Student: The target is a DUF4358 domain-containing protein from a Clostridiales bacterium.

Target sequence: MKTTMKKVAAIVMVSAMALAMAACKKGAKKVSVDDFKKACEEVGLTVEDLGGGDGAKEQYEAKNADGSLEVTYVVAEKSDDAKKAFELSSKGTDSLEKLGADVKKSSGKLVVTMEDKIYAAAVYSGDMFLSISASADAEAVKTAKELASKLGI

Starting nanobody, numbered sequentially: QVQLQESGGGLVQAGGSLRLSCAASGSTSRIAYTGWYRQAPGKEREQVAGIFSGGLGLYADSVKGRFTISRDNDTVYLQMNSLKPEDTAVYYCAAPLRLLPYRPDGYLYWGQGTQVTVSS

Predicted complex (target, then binder):
Amino acid sequence: MKTTMKKVAAIVMVSAMALAMAACKKGAKKVSVDDFKKACEEVGLTVEDLGGGDGAKEQYEAKNADGSLEVTYVVAEKSDDAKKAFELSSKGTDSLEKLGADVKKSSGKLVVTMEDKIYAAAVYSGDMFLSISASADAEAVKTAKELASKLGI
Amino acid sequence: QVQLQESGGGLVQAGGSLRLSCAASGSTSRIAYTGWYRQAPGKEREQVAGIFSGGLGLYADSVKGRFTISRDNDTVYLQMNSLKPEDTAVYYCAAPLRLLPYRPDGYLYWGQGTQVTVSS
């Protein structure tokens, strides 16, 4: 009885550690297409399916009426392309940081903020690339932060 | 596609002023940010100013108080006052369609550049 319960507990602990290790090796937490669509709709955005092409298997976009908030979700055809897009975005934020924006970077995730004027975030995980950008409108920035929270980024 | 055309460069004495223009044409409705960059001979290209579609301007420390970026429709301006010899460079404008794009090569547009020369 005790030996069987100890074996079950050990199996559960090993499985949890393996899931955590796999997530770290793939960059940020992966956001599913369904979770992406649901979160966008919860903040009042309509998701457009842009279809495959240009190195992507799937592309989705969501934006508000005046374009002050734009969101992109991509499933890349090649596994490295999401990482490359993230690395290029990461390089691009160096200029914004020199211009006074706050830039926070971690494995597979970056966030750019400047008060209520700018919120931008990019994440990649495996073949997924997701970005959120809001600028110049405090309500758009607030909505972008809410969306990022719902997506766990 | 988007095309960018710079104008307004030239030769000016130290302490003088120039106004650069960056006219955008083509599919411009999705331009979120326009930056002014410069490259002096033998140096890396650096950003000196940028403006968001809503009008927020950002500046490098080296030009704060001297340069002003502004927008009127599809034209972005860089007013350069109190020019120094160190401001001598080719000035470029560039417009990414998004702040954090998936395909940077397809979403980043550059002008041809305009020379600014500041004599001492």

Tutor: The structures and binding effects here may be plausible, but they are all predictions rather than measurements.

Student: In R30Y+R103V, the binder's CDR1 Arg30 starts out salt-bridged to target Glu61, near Lys63, and its CDR3 Arg103 hydrogen-bonds to the backbone of target Asp54. How does the mutant rank against the parent sequence?

Tutor: Their predicted binding looks equivalent, so the parent stays. Tyr30 makes no lasting contact, and Val103 only grazes target Ala85 and Leu88. Binder Pro104 gains contact with target Asp81 and Ala85, perhaps offsetting the losses.

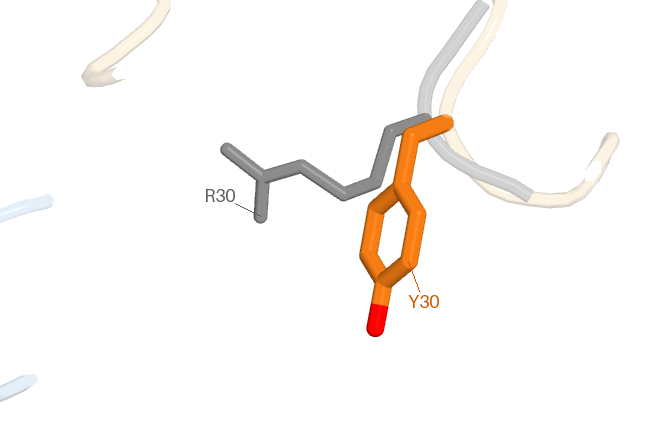
R30Y, with no target residue near enough to draw; close-ups show old side chains in gray, new ones in orange and target residues in blue. Throughout, dashed lines are the polar contacts of just the one model drawn; the text follows the consensus of the predictions, so the two can differ.

Student: L100H replaces a CDR3 leucine lying against target Ser89, Leu110, Ala120, Ala121 and Ala122. Is this a stronger or weaker predicted binder?

Tutor: A weaker one, with no reliable pose. Polar histidine probably suits this largely nonpolar pocket poorly.

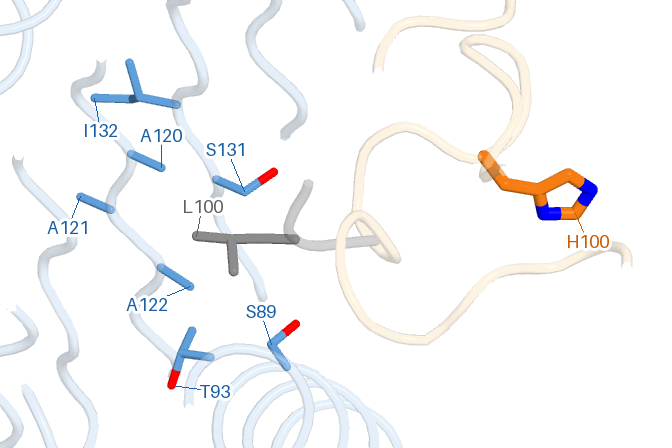
L100H overlaid on the parent's pose, near target Ser89 and Ala120 to Ala122.

Student: In L58M+L99A, the binder's CDR2 Leu58 touches target Leu99 and Met114, while its own Leu99, in CDR3, touches target Ser133. Does the pair help, hurt or do neither?

Tutor: It is predicted to hurt, and the binder's placement becomes uncertain. Either substitution could disturb packing; this mutant cannot separate them.

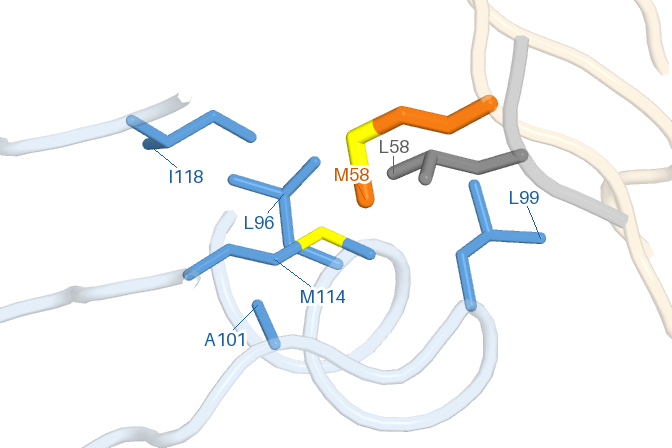
L58M beside target Leu96, Leu99, Met114 and Ile118.

Student: Does L100S, at the leucine facing the target's alanines, bring stronger binding?

Tutor: No, predicted binding weakens, and no dependable pose emerges. Small, polar serine would likely leave the pocket underfilled.

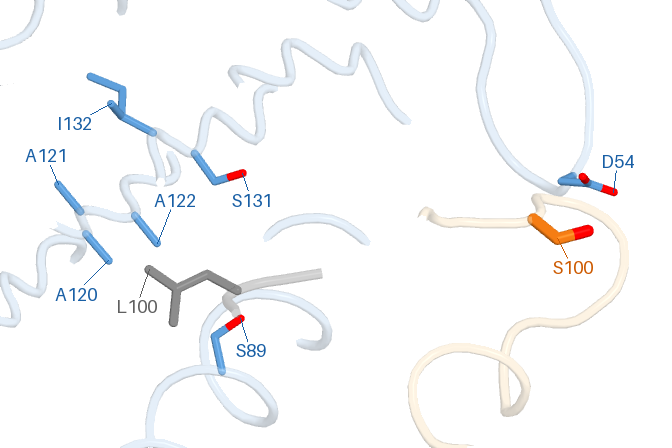
L100S overlaid on the parent's pose, near target Ser89, Ala120 and Ser131.

Student: G54W+L100Y changes that leucine along with CDR2 Gly54, which just brushes target Ala136. Which binds more strongly, mutant or parent?

Tutor: The parent, by prediction. The mutant has no trustworthy pose. Either bulky ring might crowd the interface, but their effects are entangled.

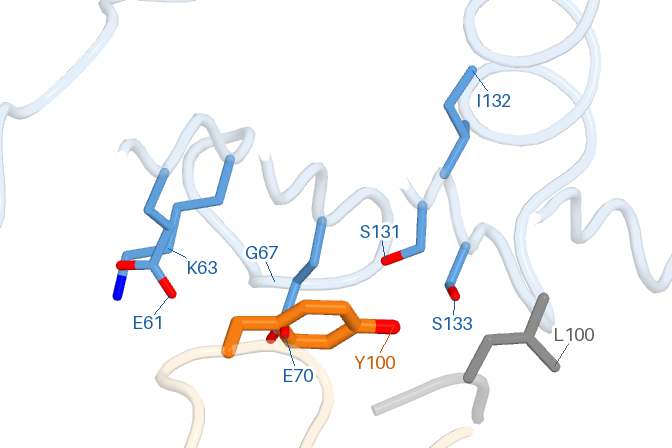
L100Y overlaid on the parent's pose, near target Glu61, Glu70 and Ser133.

Student: Y102F removes a hydroxyl in CDR3. Tyr102 hydrogen-bonds to the backbone of target Gly55 and rests on Val74, Ala76, Asp81, Ala85 and Phe129. Stronger or weaker?

Tutor: Stronger in the prediction, so this becomes the parent sequence. Phe102 loses the hydrogen bond and the Asp81 contact but keeps the nonpolar partners, suggesting the ring matters more than the hydroxyl here. Elsewhere, binder Gln47 gains a hydrogen bond to target Ser95, and binder Leu100 leaves target Leu110.

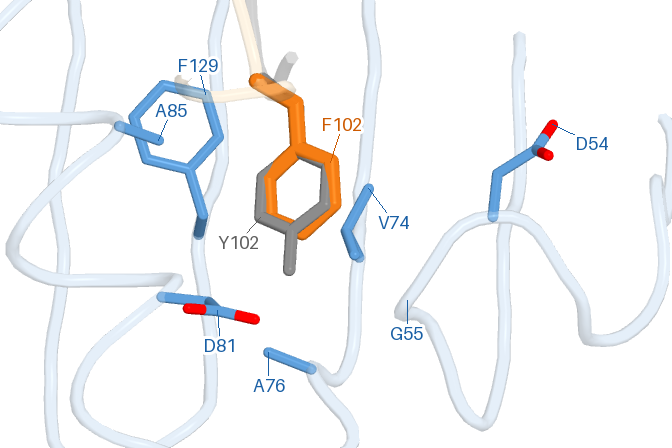
Y102F among target Gly55, Val74, Ala76, Asp81, Ala85 and Phe129.

Student: P96Y+F102Y replaces CDR3 Pro96, which has no persistent target contact, and returns tyrosine to the patch around target Val74 and Phe129. How do you rate it?

Tutor: It helps predicted binding greatly and becomes the parent sequence. Tyr102 regains its bond to target Gly55, and binder Pro101 meets target Leu88, while binder Arg30 loses its salt bridge. This mutant also far outranks the starting nanobody, from which it differs only by P96Y, so that substitution earns credit. Yet Tyr96 makes no stable target contact. Replacing proline may let the loop settle more favorably.

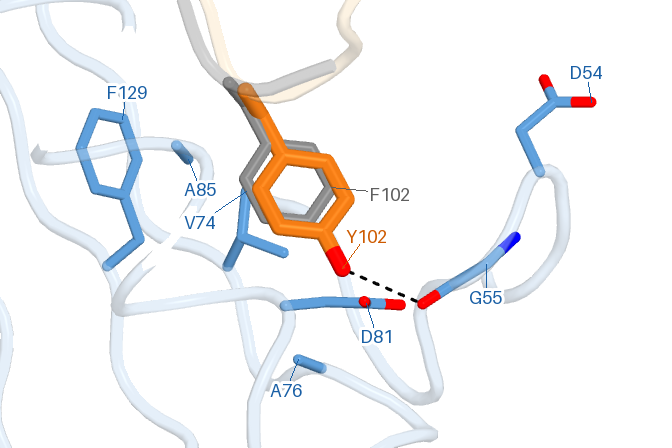
F102Y among target Gly55, Val74, Asp81 and Phe129.

Student: In L97I+R98Y, CDR3 Leu97 has no regular target partner, while Arg98 forms salt bridges with target Glu61 and Glu70. Does binding strengthen?

Tutor: No, it is predicted to weaken sharply. Ile97 also stays off the target. Tyr98 hydrogen-bonds to Glu61 and leans on Glu70, but cannot balance their negative charge. That is a plausible cause, though L97I may contribute. Binder Leu100 and Pro101 also lose target Ser131 and Leu88, respectively.

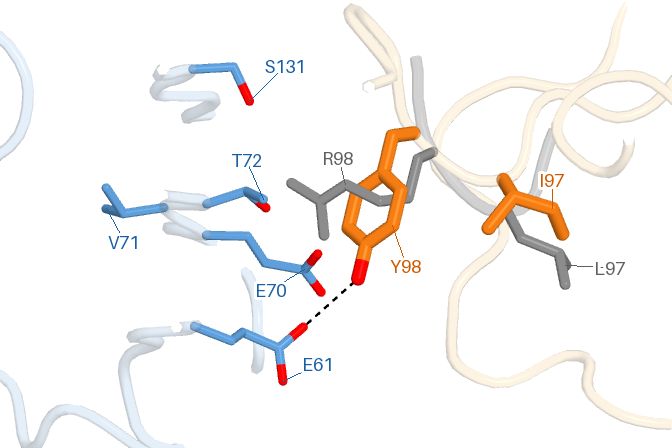
L97I+R98Y near target Glu61, Glu70 and Thr72.

Student: In the current parent, binder Leu99 sits against target Leu96. How does L99A alone rank?

Tutor: The parent is expected to bind far more strongly. Ala99 scarcely reaches target Thr72, and the binder shifts: its Arg98 loses target Glu61, and its Leu100 loses Ser89 and Ala120. The leucine may brace the loop for its neighbors.

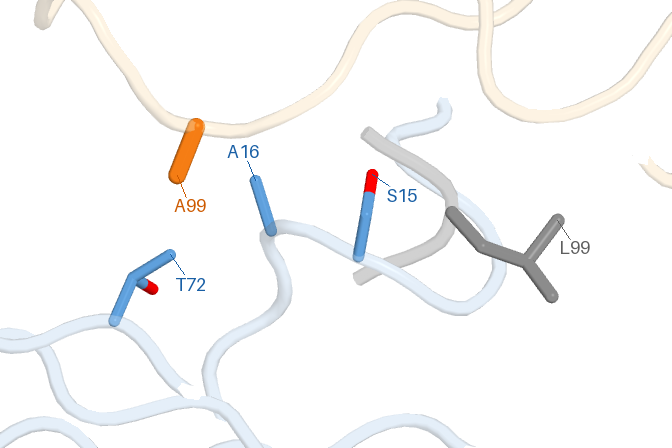
L99A near target Ser15, Ala16 and Thr72, with the parent overlaid on the new pose.

Student: F52Y+Y102F adds a hydroxyl to CDR2 Phe52, which contacts target Leu96, Ile118 and Ser135, and removes the one from Tyr102, which bonds to target Gly55. Stronger or weaker?

Tutor: Much weaker, as modelled. Tyr52 loses target Leu96, while Phe102 leaves Ala85 and Phe129 and reaches Ala56 and Gln59. The binder moves, pulling its Leu100 off target Ser89 and Ala120. Since Y102F helped earlier, F52Y is suspect, but phenylalanine might also behave differently with Tyr96 present.

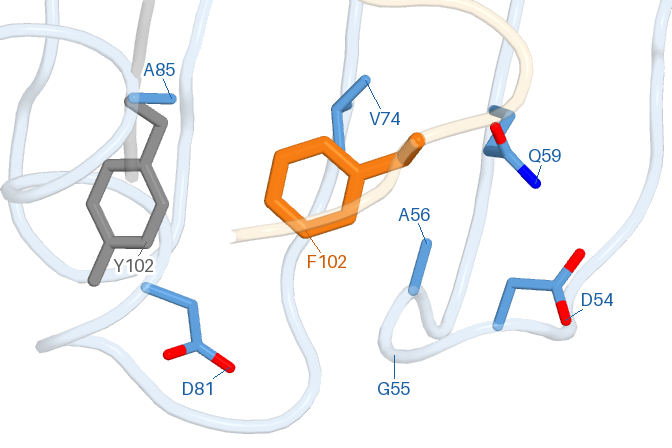
Y102F near target Gly55, Ala56 and Gln59, with the parent overlaid on the new pose.

Student: Y102L puts leucine where the ring spans target Gly55, Val74, Ala76, Asp81, Ala85 and Phe129. Helpful, harmful or neutral?

Tutor: Very harmful to predicted binding. Leu102 retains only Gly55 and Asp81, and the pose changes, breaking binder Arg98's salt bridge to target Glu61. This patch seems to need a broad aromatic ring.

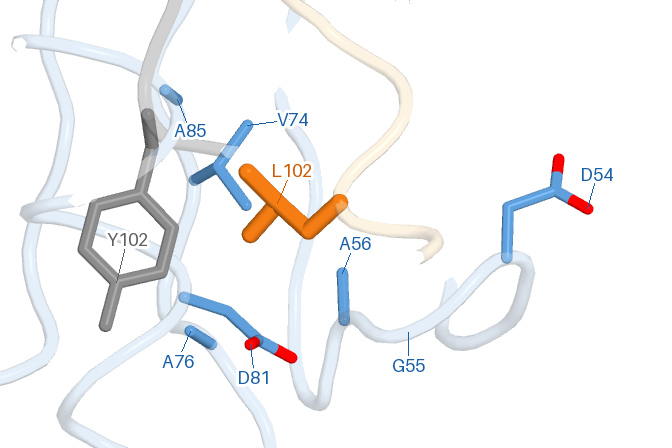
Y102L near target Gly55, Val74 and Asp81, with the parent overlaid on the new pose.

Student: Does P101I, replacing the CDR3 proline against target Leu88, strengthen binding?

Tutor: No, computed binding falls steeply. The binder repositions, with Ile101 on target Gly55, Val74, Ala76 and Asp81, where Tyr102 sits in the parent. Binder Leu100 loses target Ser89, Ala120 and Ala121. Proline's constrained backbone probably holds the loop tip in shape.

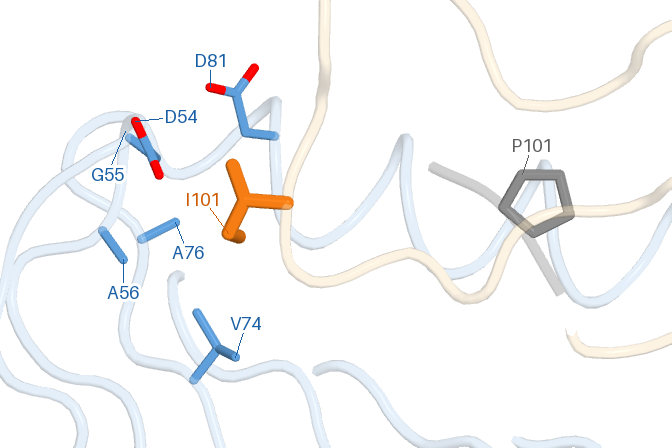
P101I near target Gly55, Val74, Ala76 and Asp81, with the parent overlaid on the new pose.

Student: L100F changes the leucine now touching target Ser89, Ala120 to Ala122 and Ser131. Which sequence ranks higher?

Tutor: The parent has the stronger predicted binding. Phe100 keeps those partners and adds target Thr93 and Leu110, so the contacts do not explain the decline. Together with the other substitutions here, this suggests the pocket favors leucine's particular size and shape.

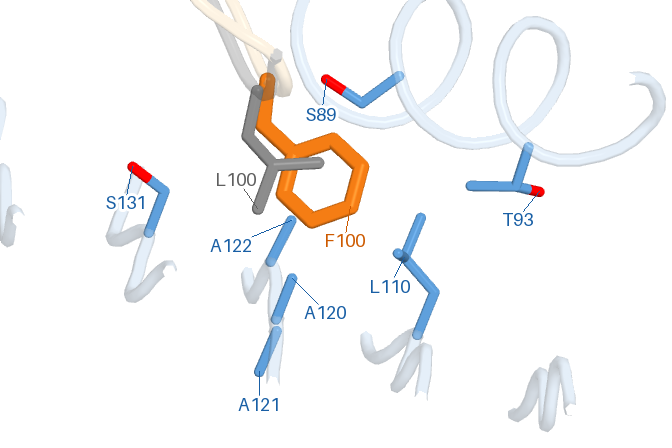
L100F among target Ser89, Thr93, Leu110 and Ala120 to Ala122.

Student: L99F+P101Y replaces the binder residues that touch target Leu96 and Leu88, respectively. Stronger or weaker?

Tutor: Far weaker, by prediction. In an altered pose, Phe99 meets target Ala85 and Phe129, Tyr101 skims Asp54 and Gln59, and binder Leu100 loses much of its pocket. Either ring could be distorting the loop.

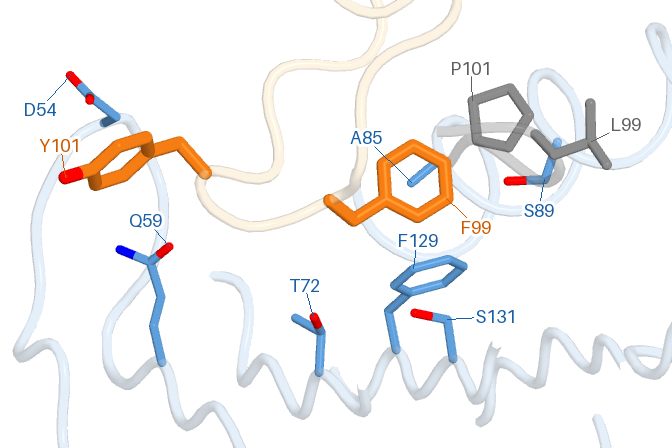
L99F+P101Y near target Asp54, Gln59, Ala85 and Phe129, with the parent overlaid on the new pose.

Student: F52S+P101I swaps the ring against target Leu96, Ile118 and Ser135, and the proline against target Leu88. What is your rating?

Tutor: It hurts predicted binding badly, leaving the pose unresolved. P101I is damaging by itself, so serine's share is unknown, although it offers much less nonpolar surface than phenylalanine.

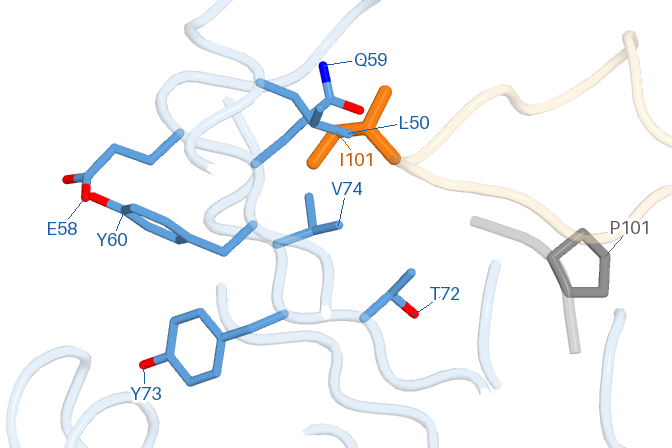
P101I overlaid on the parent's pose, near target Gln59, Thr72 and Val74.

Student: Does P101L, at the same proline beside target Leu88, give stronger binding?

Tutor: No, modelled binding is much weaker. Leu101 lands on target Asp54 and Gln59 as the binder shifts, and binder Leu100 again loses target Ser89, Ala120 and Ala121. A hydrophobic side chain apparently cannot replace proline's geometry.

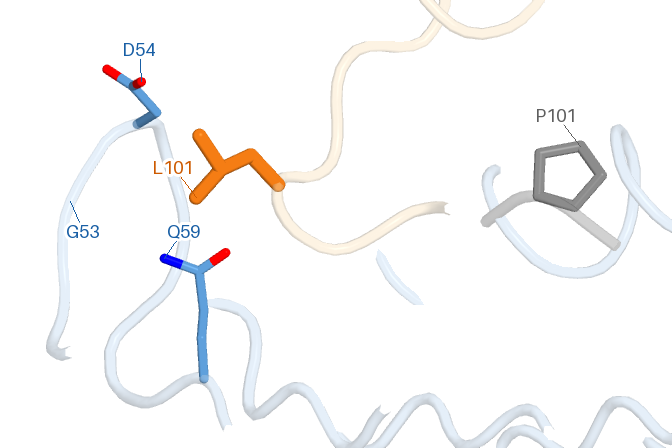
P101L near target Gly53, Asp54 and Gln59, with the parent overlaid on the new pose.

Student: Which design is best overall?

Tutor: The P96Y+F102Y mutant, whose only net substitution is P96Y. It is predicted to bind far better than the start, with a confidently modelled interface.

Final sequence: QVQLQESGGGLVQAGGSLRLSCAASGSTSRIAYTGWYRQAPGKEREQVAGIFSGGLGLYADSVKGRFTISRDNDTVYLQMNSLKPEDTAVYYCAAYLRLLPYRPDGYLYWGQGTQVTVSS

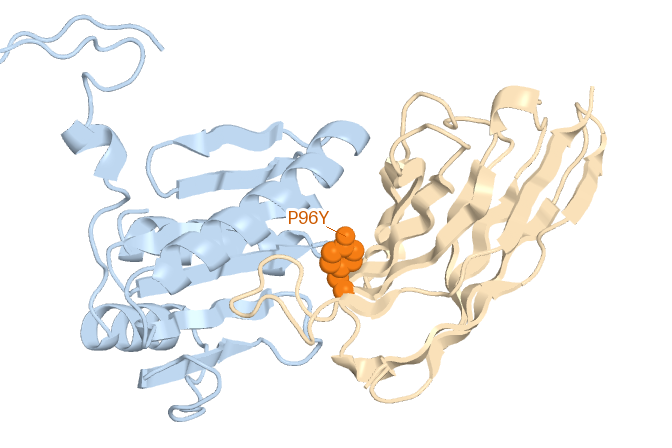
The final complex, with the target in pale blue, the binder in pale orange and the substituted Tyr96 side chain as orange spheres.

Student: What does this target want from a binder?

Tutor: The predictions favor an interface carried by CDR3. Binder Arg98 supplies positive charge to target Glu61 and Glu70, Leu99 covers target Leu96, and Leu100 fits the pocket at Ala120 to Ala122. Position 101 favors proline, and 102 an aromatic ring against target Val74, Ala76 and Phe129, with tyrosine in the best design. Behind these, tyrosine is preferred to proline at 96, probably for loop shape.

In CDR2, binder Phe52, Leu56 and Leu58 cover the nonpolar surface around target Met114 and Ile118, though none is tested alone. The predictions argue against shrinking binder Leu99, making position 100 polar or bulkier, replacing Pro101 or losing the ring at 102, and less conclusively against removing Arg98's charge.